Client: The target is DNA-directed RNA polymerase III subunit rpc9 from Dictyostelium discoideum.

Target sequence: MKIIKKDKEEIITNFEVLQLLKHKRRIEEQVLLNEFVNNVIRYLETTPASKQTIESVKECKKSVTKLADTSGCKILTGEMLQILNIAPSSEVEVHLVIEDCEDRIDAKEVLKEIKNSLGEEAVIRDEDNL

Starting minibinder: SSSDKEIIDQVLNLFAQFLKVLEEELDEEEIKKFMKSMAKLKEKAKNDPEALQLAASAYNAIASVYKNQ

Here is the predicted structure of the unmutated complex.
């Protein structure tokens, strides 16, 4: 018998949802539950969550929080959640996920930290090919 | 759209929380709470067909566990 703990419900990223679903032990008799889990996995495989790792998510949280600290601002929990779920690829997208971004933090620097941490493949410019 | 993506993410997050509770122990009152919370997300999604379909499917998946205990 497992020891019962009442966990507080916490908001988690789509990467964490995907990991939980992929590692969930299946009970064959739960047909509707299993079908829904499969559908959610299929959906999440099309999102940035499918390209993330425990390490890349951890590094993204760390580096964006550090940038915010040095900028004198605090990234809200909901803003960090959207950064990880959306994985902004442009300054415009950074402005969409950070409220009042222009008054708080340099969107260009945030984008740089997101790209460096989440492992987005950057096209290496030709001048760097030797 | 961005609004239905937010509701979709909320549905998925609530469902993941349900799965965590399900692994520990089935408590009918806790399952009912998840069903009520999911029903609220269905209502928020009523004008958003994709989010509504997902929330309804999640509700049915949760209810199927409750009914088959």
């Amino acid at each position: 018998m497992k020891i019962i703990k009442k966990d507080k419900e916490e908001i988690i990223t789509n990467f964490e949802v995907l990991q939980l679903l992929k590692h969930k032990r299946r009970i064959e008799e739960q047909v509707l539950l299993n079908e829904f889990v499969n559908n959610v996995i299929r959906y999440l495989e099309t999102t940035p969550a499918s390209k993330q790792t425990i390490e890349s998510v951890k590094e993204c949280k760390k580096s964006v929080t550090k940038l915010a600290d040095t900028s004198g601002c605090k990234i809200l929990t909901g803003e960090m959640l959207q950064i990880l779920n959306i994985a902004p690829s442009s300054e415009v997208e950074v402005h969409l996920v950070i409220e009042d971004c222009e008054d708080r933090i340099d969107a260009k620097e945030v984008l740089k930290e997101i790209k460096n941490s989440l492992g987005e493949e950057a096209v290496i410019r030709d001048e760097d090919n030797l | 759209s961005s609004s239905d993506k937010e509701i979709i993410d909320q549905v998925l997050n609530l469902f993941a929380q349900f799965l965590k509770v399900l692994e520990e122990e089935l408590d009918e009152e806790e399952i009912k709470k998840f069903m009520k919370s999911m029903a609220k997300l269905k209502e928020k999604a009523k004008n958003d067909p994709e989010a509504l379909q997902l929330a309804a499917s999640a509700y049915n998946a949760i209810a199927s566990v409750y009914k088959n205990q």

All structures, and all verdicts on whether a mutation strengthens, weakens or maintains binding, are computed rather than measured.

What do p.Asp9Trp and p.Gln17Arg do together in the binder's first helix?

Consultant: Predicted binding is stronger, and this variant becomes the working design. Asp9 hydrogen-bonds to target Asn14, whereas the broad tryptophan ring rests against target Gln82 and Asn85. Arg17 gives up the glutamine's hydrogen bond to the backbone of target Glu10 and only grazes that residue and Lys8. Added buried surface may help, but neither mutation can be credited alone.

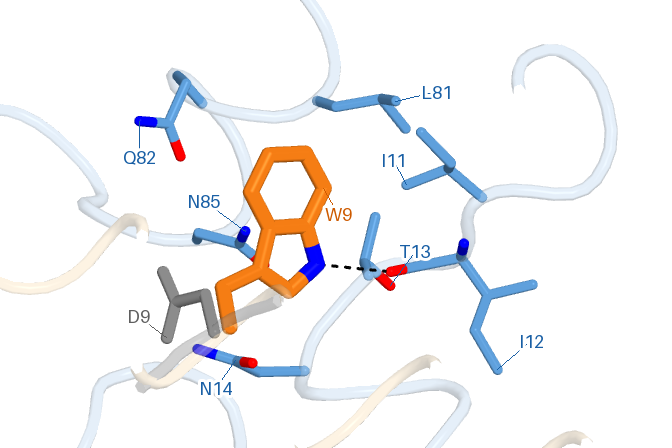
The p.Asp9Trp site, with the old side chain gray, the new one orange and target residues blue, including Asn14, Gln82 and Asn85. Dashes in these pictures mark polar contacts in a single prediction; the description keeps to bonds found in a majority of the models.

Client: What about p.Leu12Val, a turn along that helix?

Consultant: Predicted affinity decreases, so leucine stays. Leu12 sits against target Val40, Tyr43 and Leu44. Valine keeps Val40 and picks up target Val17 but loses the other two, which suggests that this hydrophobic patch suits the longer side chain.

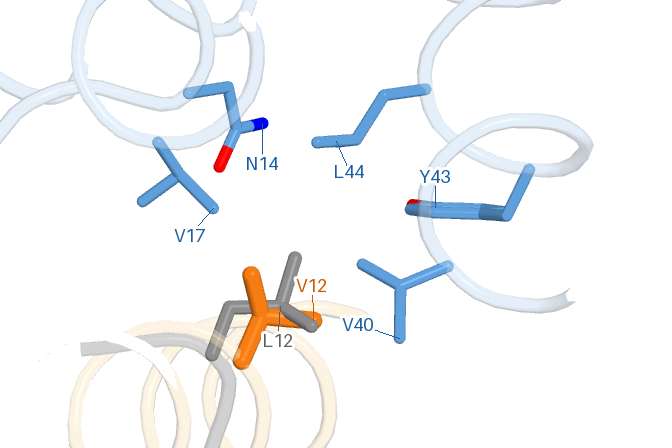
Mutation p.Leu12Val among target Val17, Val40, Tyr43 and Leu44.

Client: How does p.Trp9Asn fare?

Consultant: It is predicted to diminish binding, and Trp9 is kept. The ring's contacts with target Gln82 and Asn85 give way to faint ones with Asn14 and Asn85. Lost packing could contribute, as could asparagine's low preference for helices.

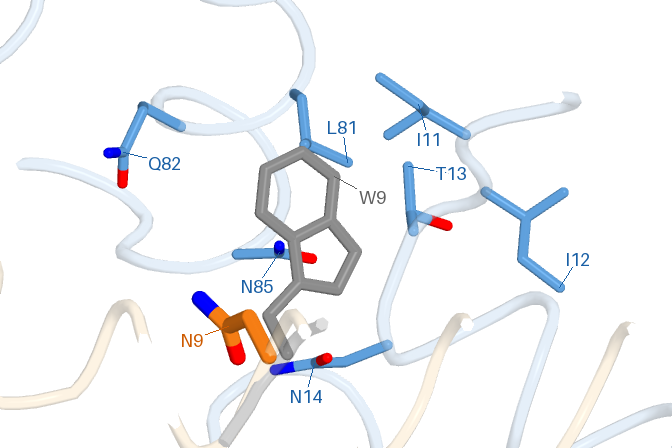
Mutation p.Trp9Asn beside target Asn14, Gln82 and Asn85.

Client: And p.Ser57Gly, in the third helix?

Consultant: Predicted affinity increases, and Gly57 joins the working design. Serine lies against target Phe36, while glycine hardly meets it. The contacts alone don't explain the gain, though removing a polar hydroxyl beside the aromatic ring may let the surfaces fit more comfortably.

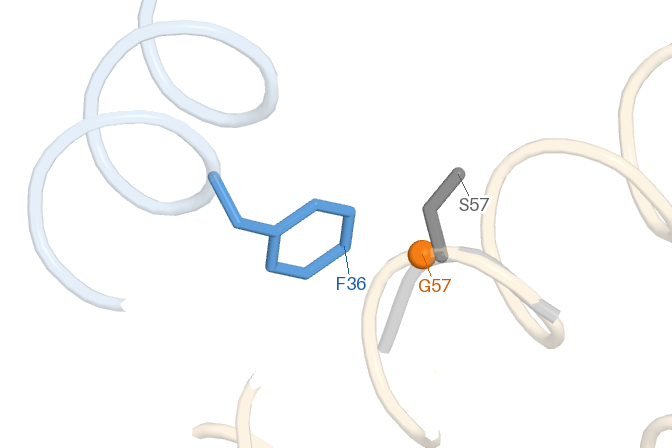
Mutation p.Ser57Gly next to target Phe36.

Client: What happens with p.Asn13Gln in the first helix?

Consultant: Predicted binding is about the same, so Asn13 remains. Both amides hydrogen-bond to the backbone of Ile12 in a target loop and touch neighboring Ile11. Glutamine loses the packing against Ile12, but the preserved interactions seem sufficient.

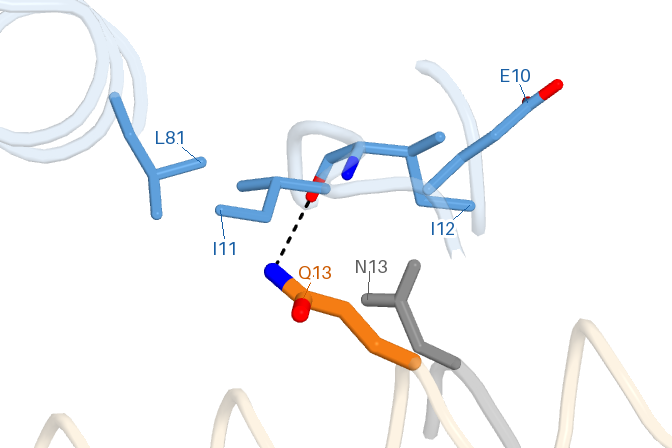
Mutation p.Asn13Gln alongside target Ile11 and Ile12.

Client: What does p.Leu54Tyr do in the third helix?

Consultant: It leaves predicted affinity essentially unchanged and is not adopted. Leucine contacts target Phe36, and tyrosine spans both Phe36 and Tyr43. Reaching further along this aromatic face of the target brings no evident benefit.

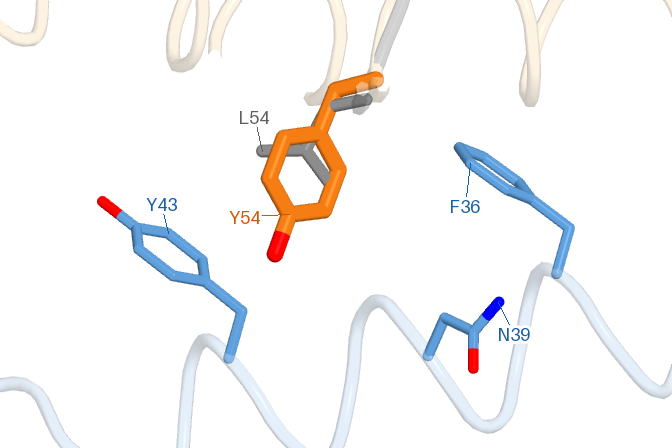
Mutation p.Leu54Tyr with target Phe36, Asn39 and Tyr43.

Client: How about p.Trp9Glu?

Consultant: Predicted binding holds steady, and the working design keeps tryptophan. The ring now lies against target Gln82, Asn85 and Ile86, while glutamate hydrogen-bonds to the first two. Their amides can donate to a carboxylate, so polar bonds plausibly stand in for the ring's packing.

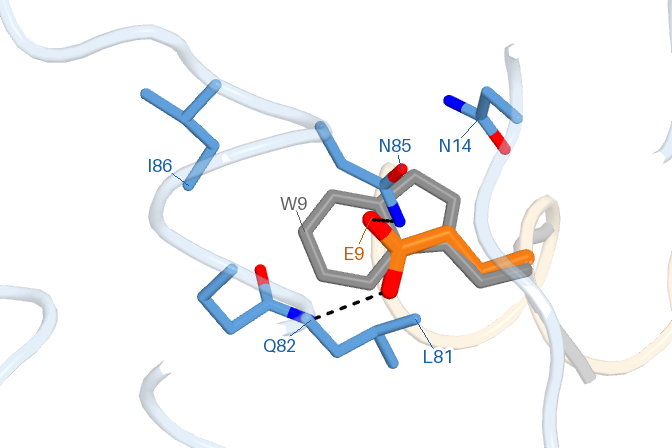
Mutation p.Trp9Glu near target Gln82, Asn85 and Ile86.

Client: What comes of combining p.Lys5His, p.Asp48Met and p.Asn68Gln?

Consultant: Predicted affinity hardly moves, and none is retained. The original residues, in the first helix, a loop and the third helix respectively, have no stable contact with the target. Among the replacements only His5 reaches it, brushing target Tyr43, which fits a neutral result.

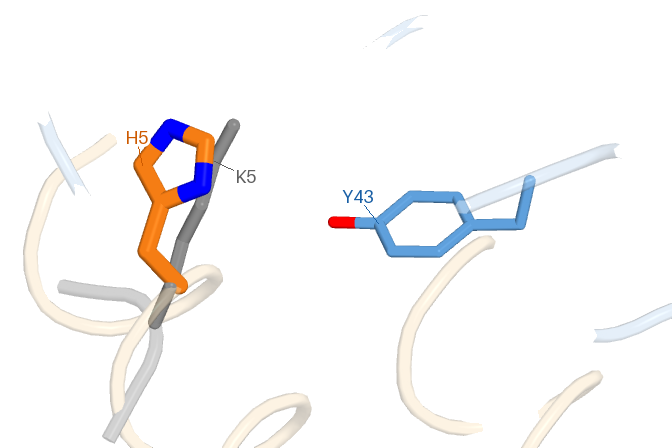
Mutation p.Lys5His and target Tyr43.

Client: And p.Asn13Met?

Consultant: There is no appreciable change in predicted binding, so asparagine stays. Methionine keeps the packing against target Ile11 and Ile12 but lacks the hydrogen bond to the Ile12 backbone. That bond appears replaceable, perhaps because a nonpolar chain suits the isoleucines, or because binder Arg17 gains a bond to the backbone of target Glu10.

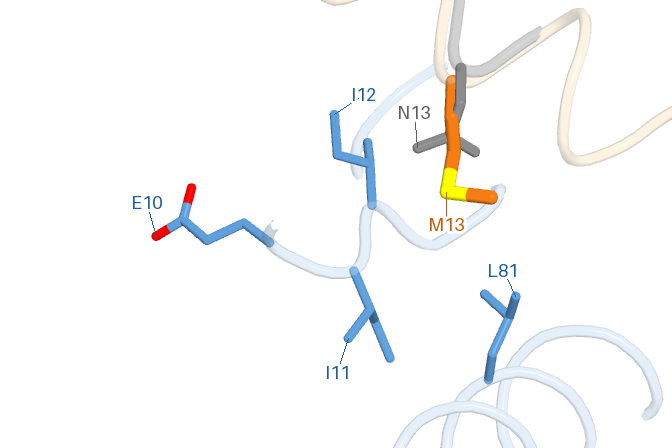
Mutation p.Asn13Met beside target Glu10, Ile11 and Ile12.

Client: What is the effect of p.Trp9Leu?

Consultant: Predicted affinity stays level, and the mutation is set aside. Leucine leaves target Gln82, Asn85 and Ile86 for the hydrophobic Ile11 and Leu81. Binder position 9 seems to border a mixed surface where different side chains find different partners.

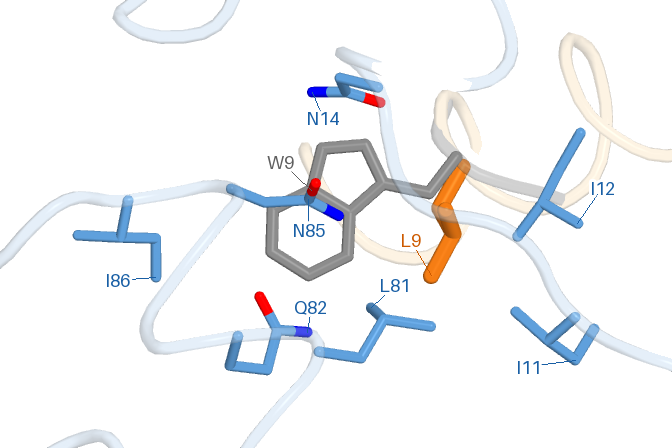
Mutation p.Trp9Leu amid target Ile11, Leu81, Gln82, Asn85 and Ile86.

Client: How does a variant with p.Trp9Glu, p.Leu19Ile and p.Lys20Tyr compare?

Consultant: Its predicted binding is weaker, so it is dropped. Glu9 again hydrogen-bonds to target Gln82 and Asn85, and its neutrality alone points toward the other first-helix mutations. Ile19 keeps leucine's contacts with target Leu20, Lys24 and Leu33 and adds Leu21. Tyr20 keeps lysine's contact with target Leu20 and adds Ile4. These contacts don't account for the decline, though isoleucine's branching near the backbone may suit the helix less well.

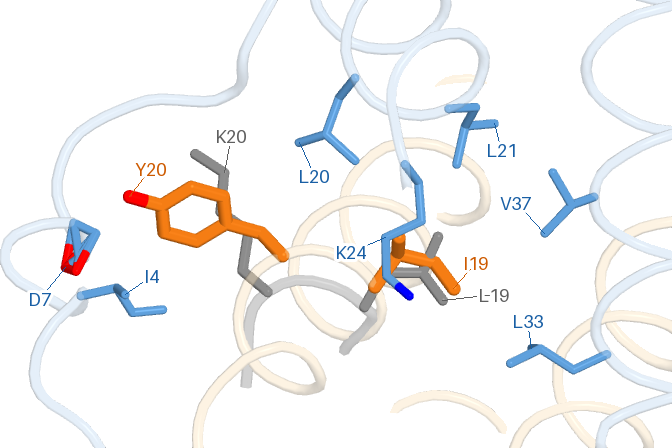
Mutations p.Leu19Ile and p.Lys20Tyr with target Ile4, Leu20, Leu21, Lys24 and Leu33.

Client: What about p.Trp9Ser, p.Gln10Glu and p.Glu28Ser?

Consultant: Predicted binding is comparable, and the working design stands. Serine only skims target Ile12, Leu81 and Asn85, while binder positions 10 and 28 make no lasting contact before or after. The binder shifts on the target and its Lys5 meets target Ile86, possibly offsetting the missing ring.

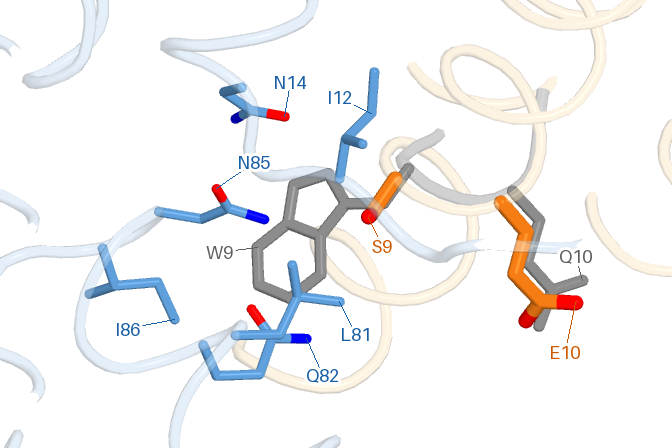
Mutations p.Trp9Ser and p.Gln10Glu, shown with target Ile12, Leu81 and Asn85.

Client: And p.Ala16Val with p.Glu23Asp, both in the first helix?

Consultant: The pair has little effect on predicted affinity and is not kept. Valine touches target Val17 just as alanine does, so there appears to be room for a slightly larger group. Glu23 has no steady partner here, and Asp23 comes only marginally within reach of target Lys2.

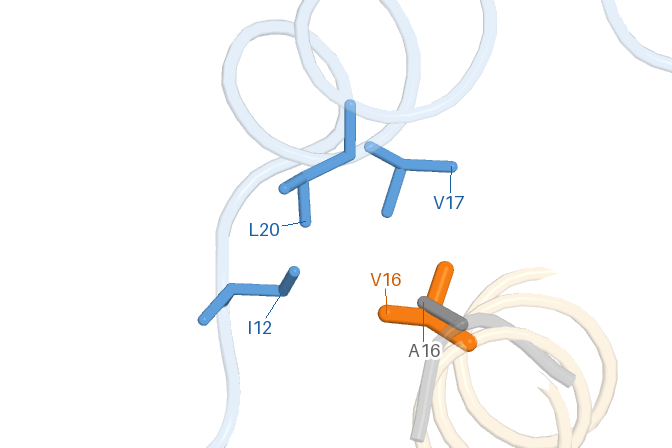
Mutation p.Ala16Val facing target Ile12, Val17 and Leu20.

Client: What do p.Asp4Gln, p.Trp9Ala and p.Phe15Leu do together?

Consultant: They are predicted to boost binding slightly, and all three enter the working design. Binder position 4 has no steady contact either way. Ala9 trades the ring's packing for glancing contacts with target Asn14, Leu81 and Asn85. Phe15 lies against target Leu21, Leu33, Phe36 and Val37, of which leucine retains only Phe36.

Those losses don't explain an improvement. Smaller side chains may let the first helix settle differently, since binder Lys5, Ala16 and Leu22 gain contacts with target Ile86, Leu20 and Ile27 respectively. The effect can't be assigned to any one mutation.

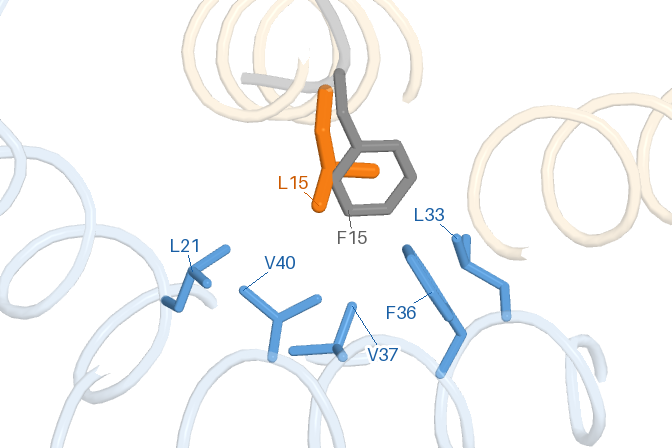
Mutation p.Phe15Leu among target Leu21, Leu33, Phe36 and Val37.

Client: What follows from p.Ile8Met, p.Leu19Asp and p.Ser64Trp?

Consultant: Predicted binding is far weaker, and the variant is discarded. In the working design, Ile8 rests on target Tyr43, Leu19 on target Lys24 and Leu33, and Ser64 on target Leu32. The variant can't be placed reliably on the target, so its contacts are unknown. Putting aspartate's charge against a largely nonpolar patch is a plausible cause, but tryptophan's bulk or the change to methionine could also matter.

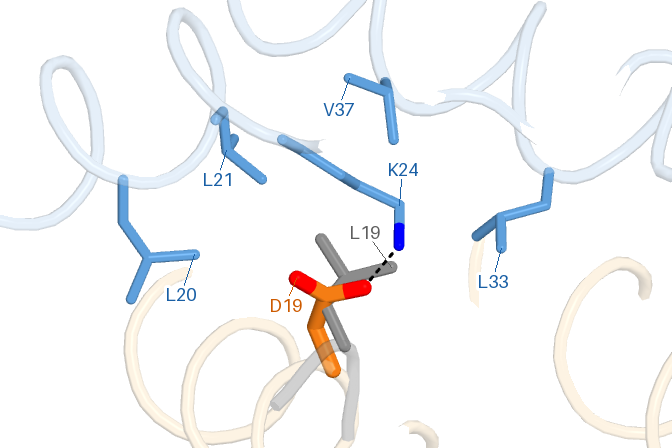
Mutation p.Leu19Asp, shown with target Leu20, Lys24 and Leu33.

Client: How do p.Lys5His and p.Glu29Lys fare?

Consultant: Predicted affinity is much the same, and neither is carried forward. His5 preserves lysine's contact with target Ile86 and adds packing and a hydrogen bond with Asn129. That residue is near the end of the target chain, where flexibility may make contacts worth little. Binder position 29, in the second helix, stays out of the interface.

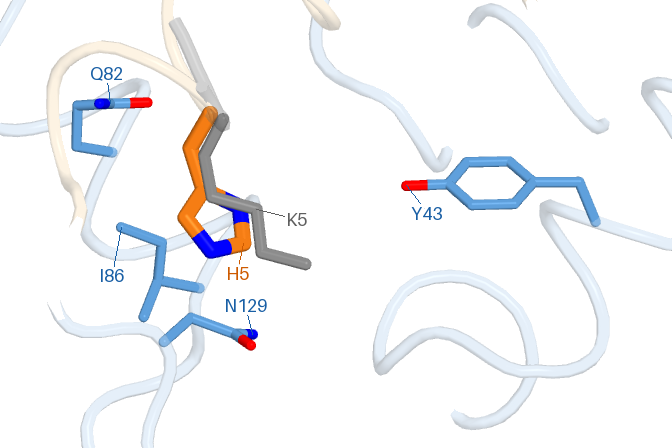
Mutation p.Lys5His near target Ile86 and Asn129.

Client: And p.Glu23Asp, p.Ala58Leu and p.Asn68Gln?

Consultant: Together they decrease predicted affinity, so the working design is unchanged. Glu23 now both lies against target Lys24 and forms a salt bridge with it, while the shorter aspartate keeps only the bridge. Leu58 contacts target Phe36, as alanine does. Gln68 hydrogen-bonds to the backbone of target Glu29, replacing asparagine's bond to Gln30. Crowding at Phe36 would fit the benefit of glycine at binder position 57, but this variant doesn't isolate that effect.

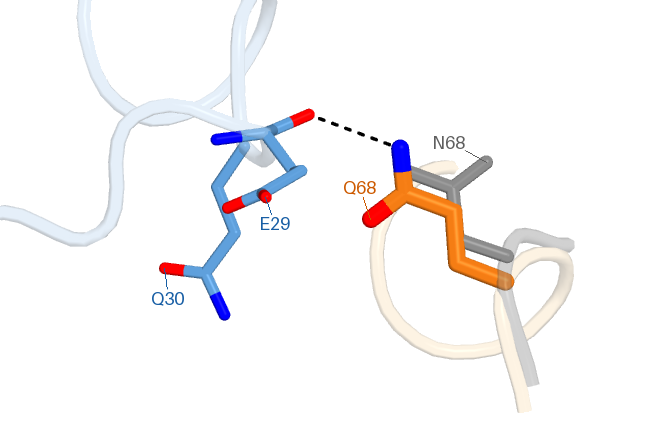
Mutation p.Asn68Gln beside target Glu29 and Gln30.

Client: Which design comes out best overall?

Consultant: The one carrying p.Asp4Gln, p.Asp9Ala, p.Phe15Leu, p.Gln17Arg and p.Ser57Gly. Its predicted binding is far stronger than the starting design's, and its interface is modelled with confidence.

Its sequence: SSSQKEIIAQVLNLLARFLKVLEEELDEEEIKKFMKSMAKLKEKAKNDPEALQLAAGAYNAIASVYKNQ

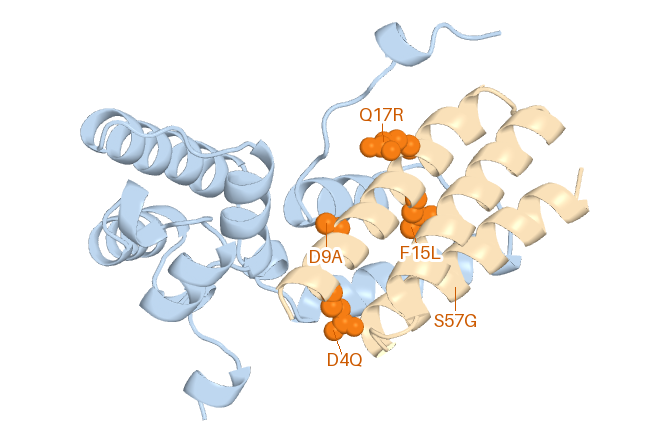
The whole final complex, with the target pale blue, the binder pale orange and side chains that differ from the start as orange spheres.

Client: What does this target want from a binder?

Consultant: The predictions favor a mostly nonpolar face built from the binder's first and third helices. In the first, Ile8 meets target Tyr43, Leu12 meets target Val17 and Leu44, Leu15 meets target Phe36, and Leu19 meets target Lys24 and Leu33. In the third, small residues surround target Phe36, namely Gly57, Ala58 and Ala61, with direct evidence of a benefit only for the glycine.

Polar contacts line the edges: Asn13 bonds to the backbone of target Ile12, Glu23 pairs with target Lys24, and Asn68 bonds to target Gln30. Binder position 13 also accepts glutamine or methionine. Position 9 needs no large ring, tolerating glutamate or leucine and, alongside other mutations, serine or alanine.

The predictions argue against valine at binder position 12 and asparagine at 9. Less certainly, because the evidence comes from combined mutations, they disfavor aspartate or isoleucine at 19 and bulky replacements at 20, 58 and 64. Extra contacts at the rim often leave predicted affinity where it is.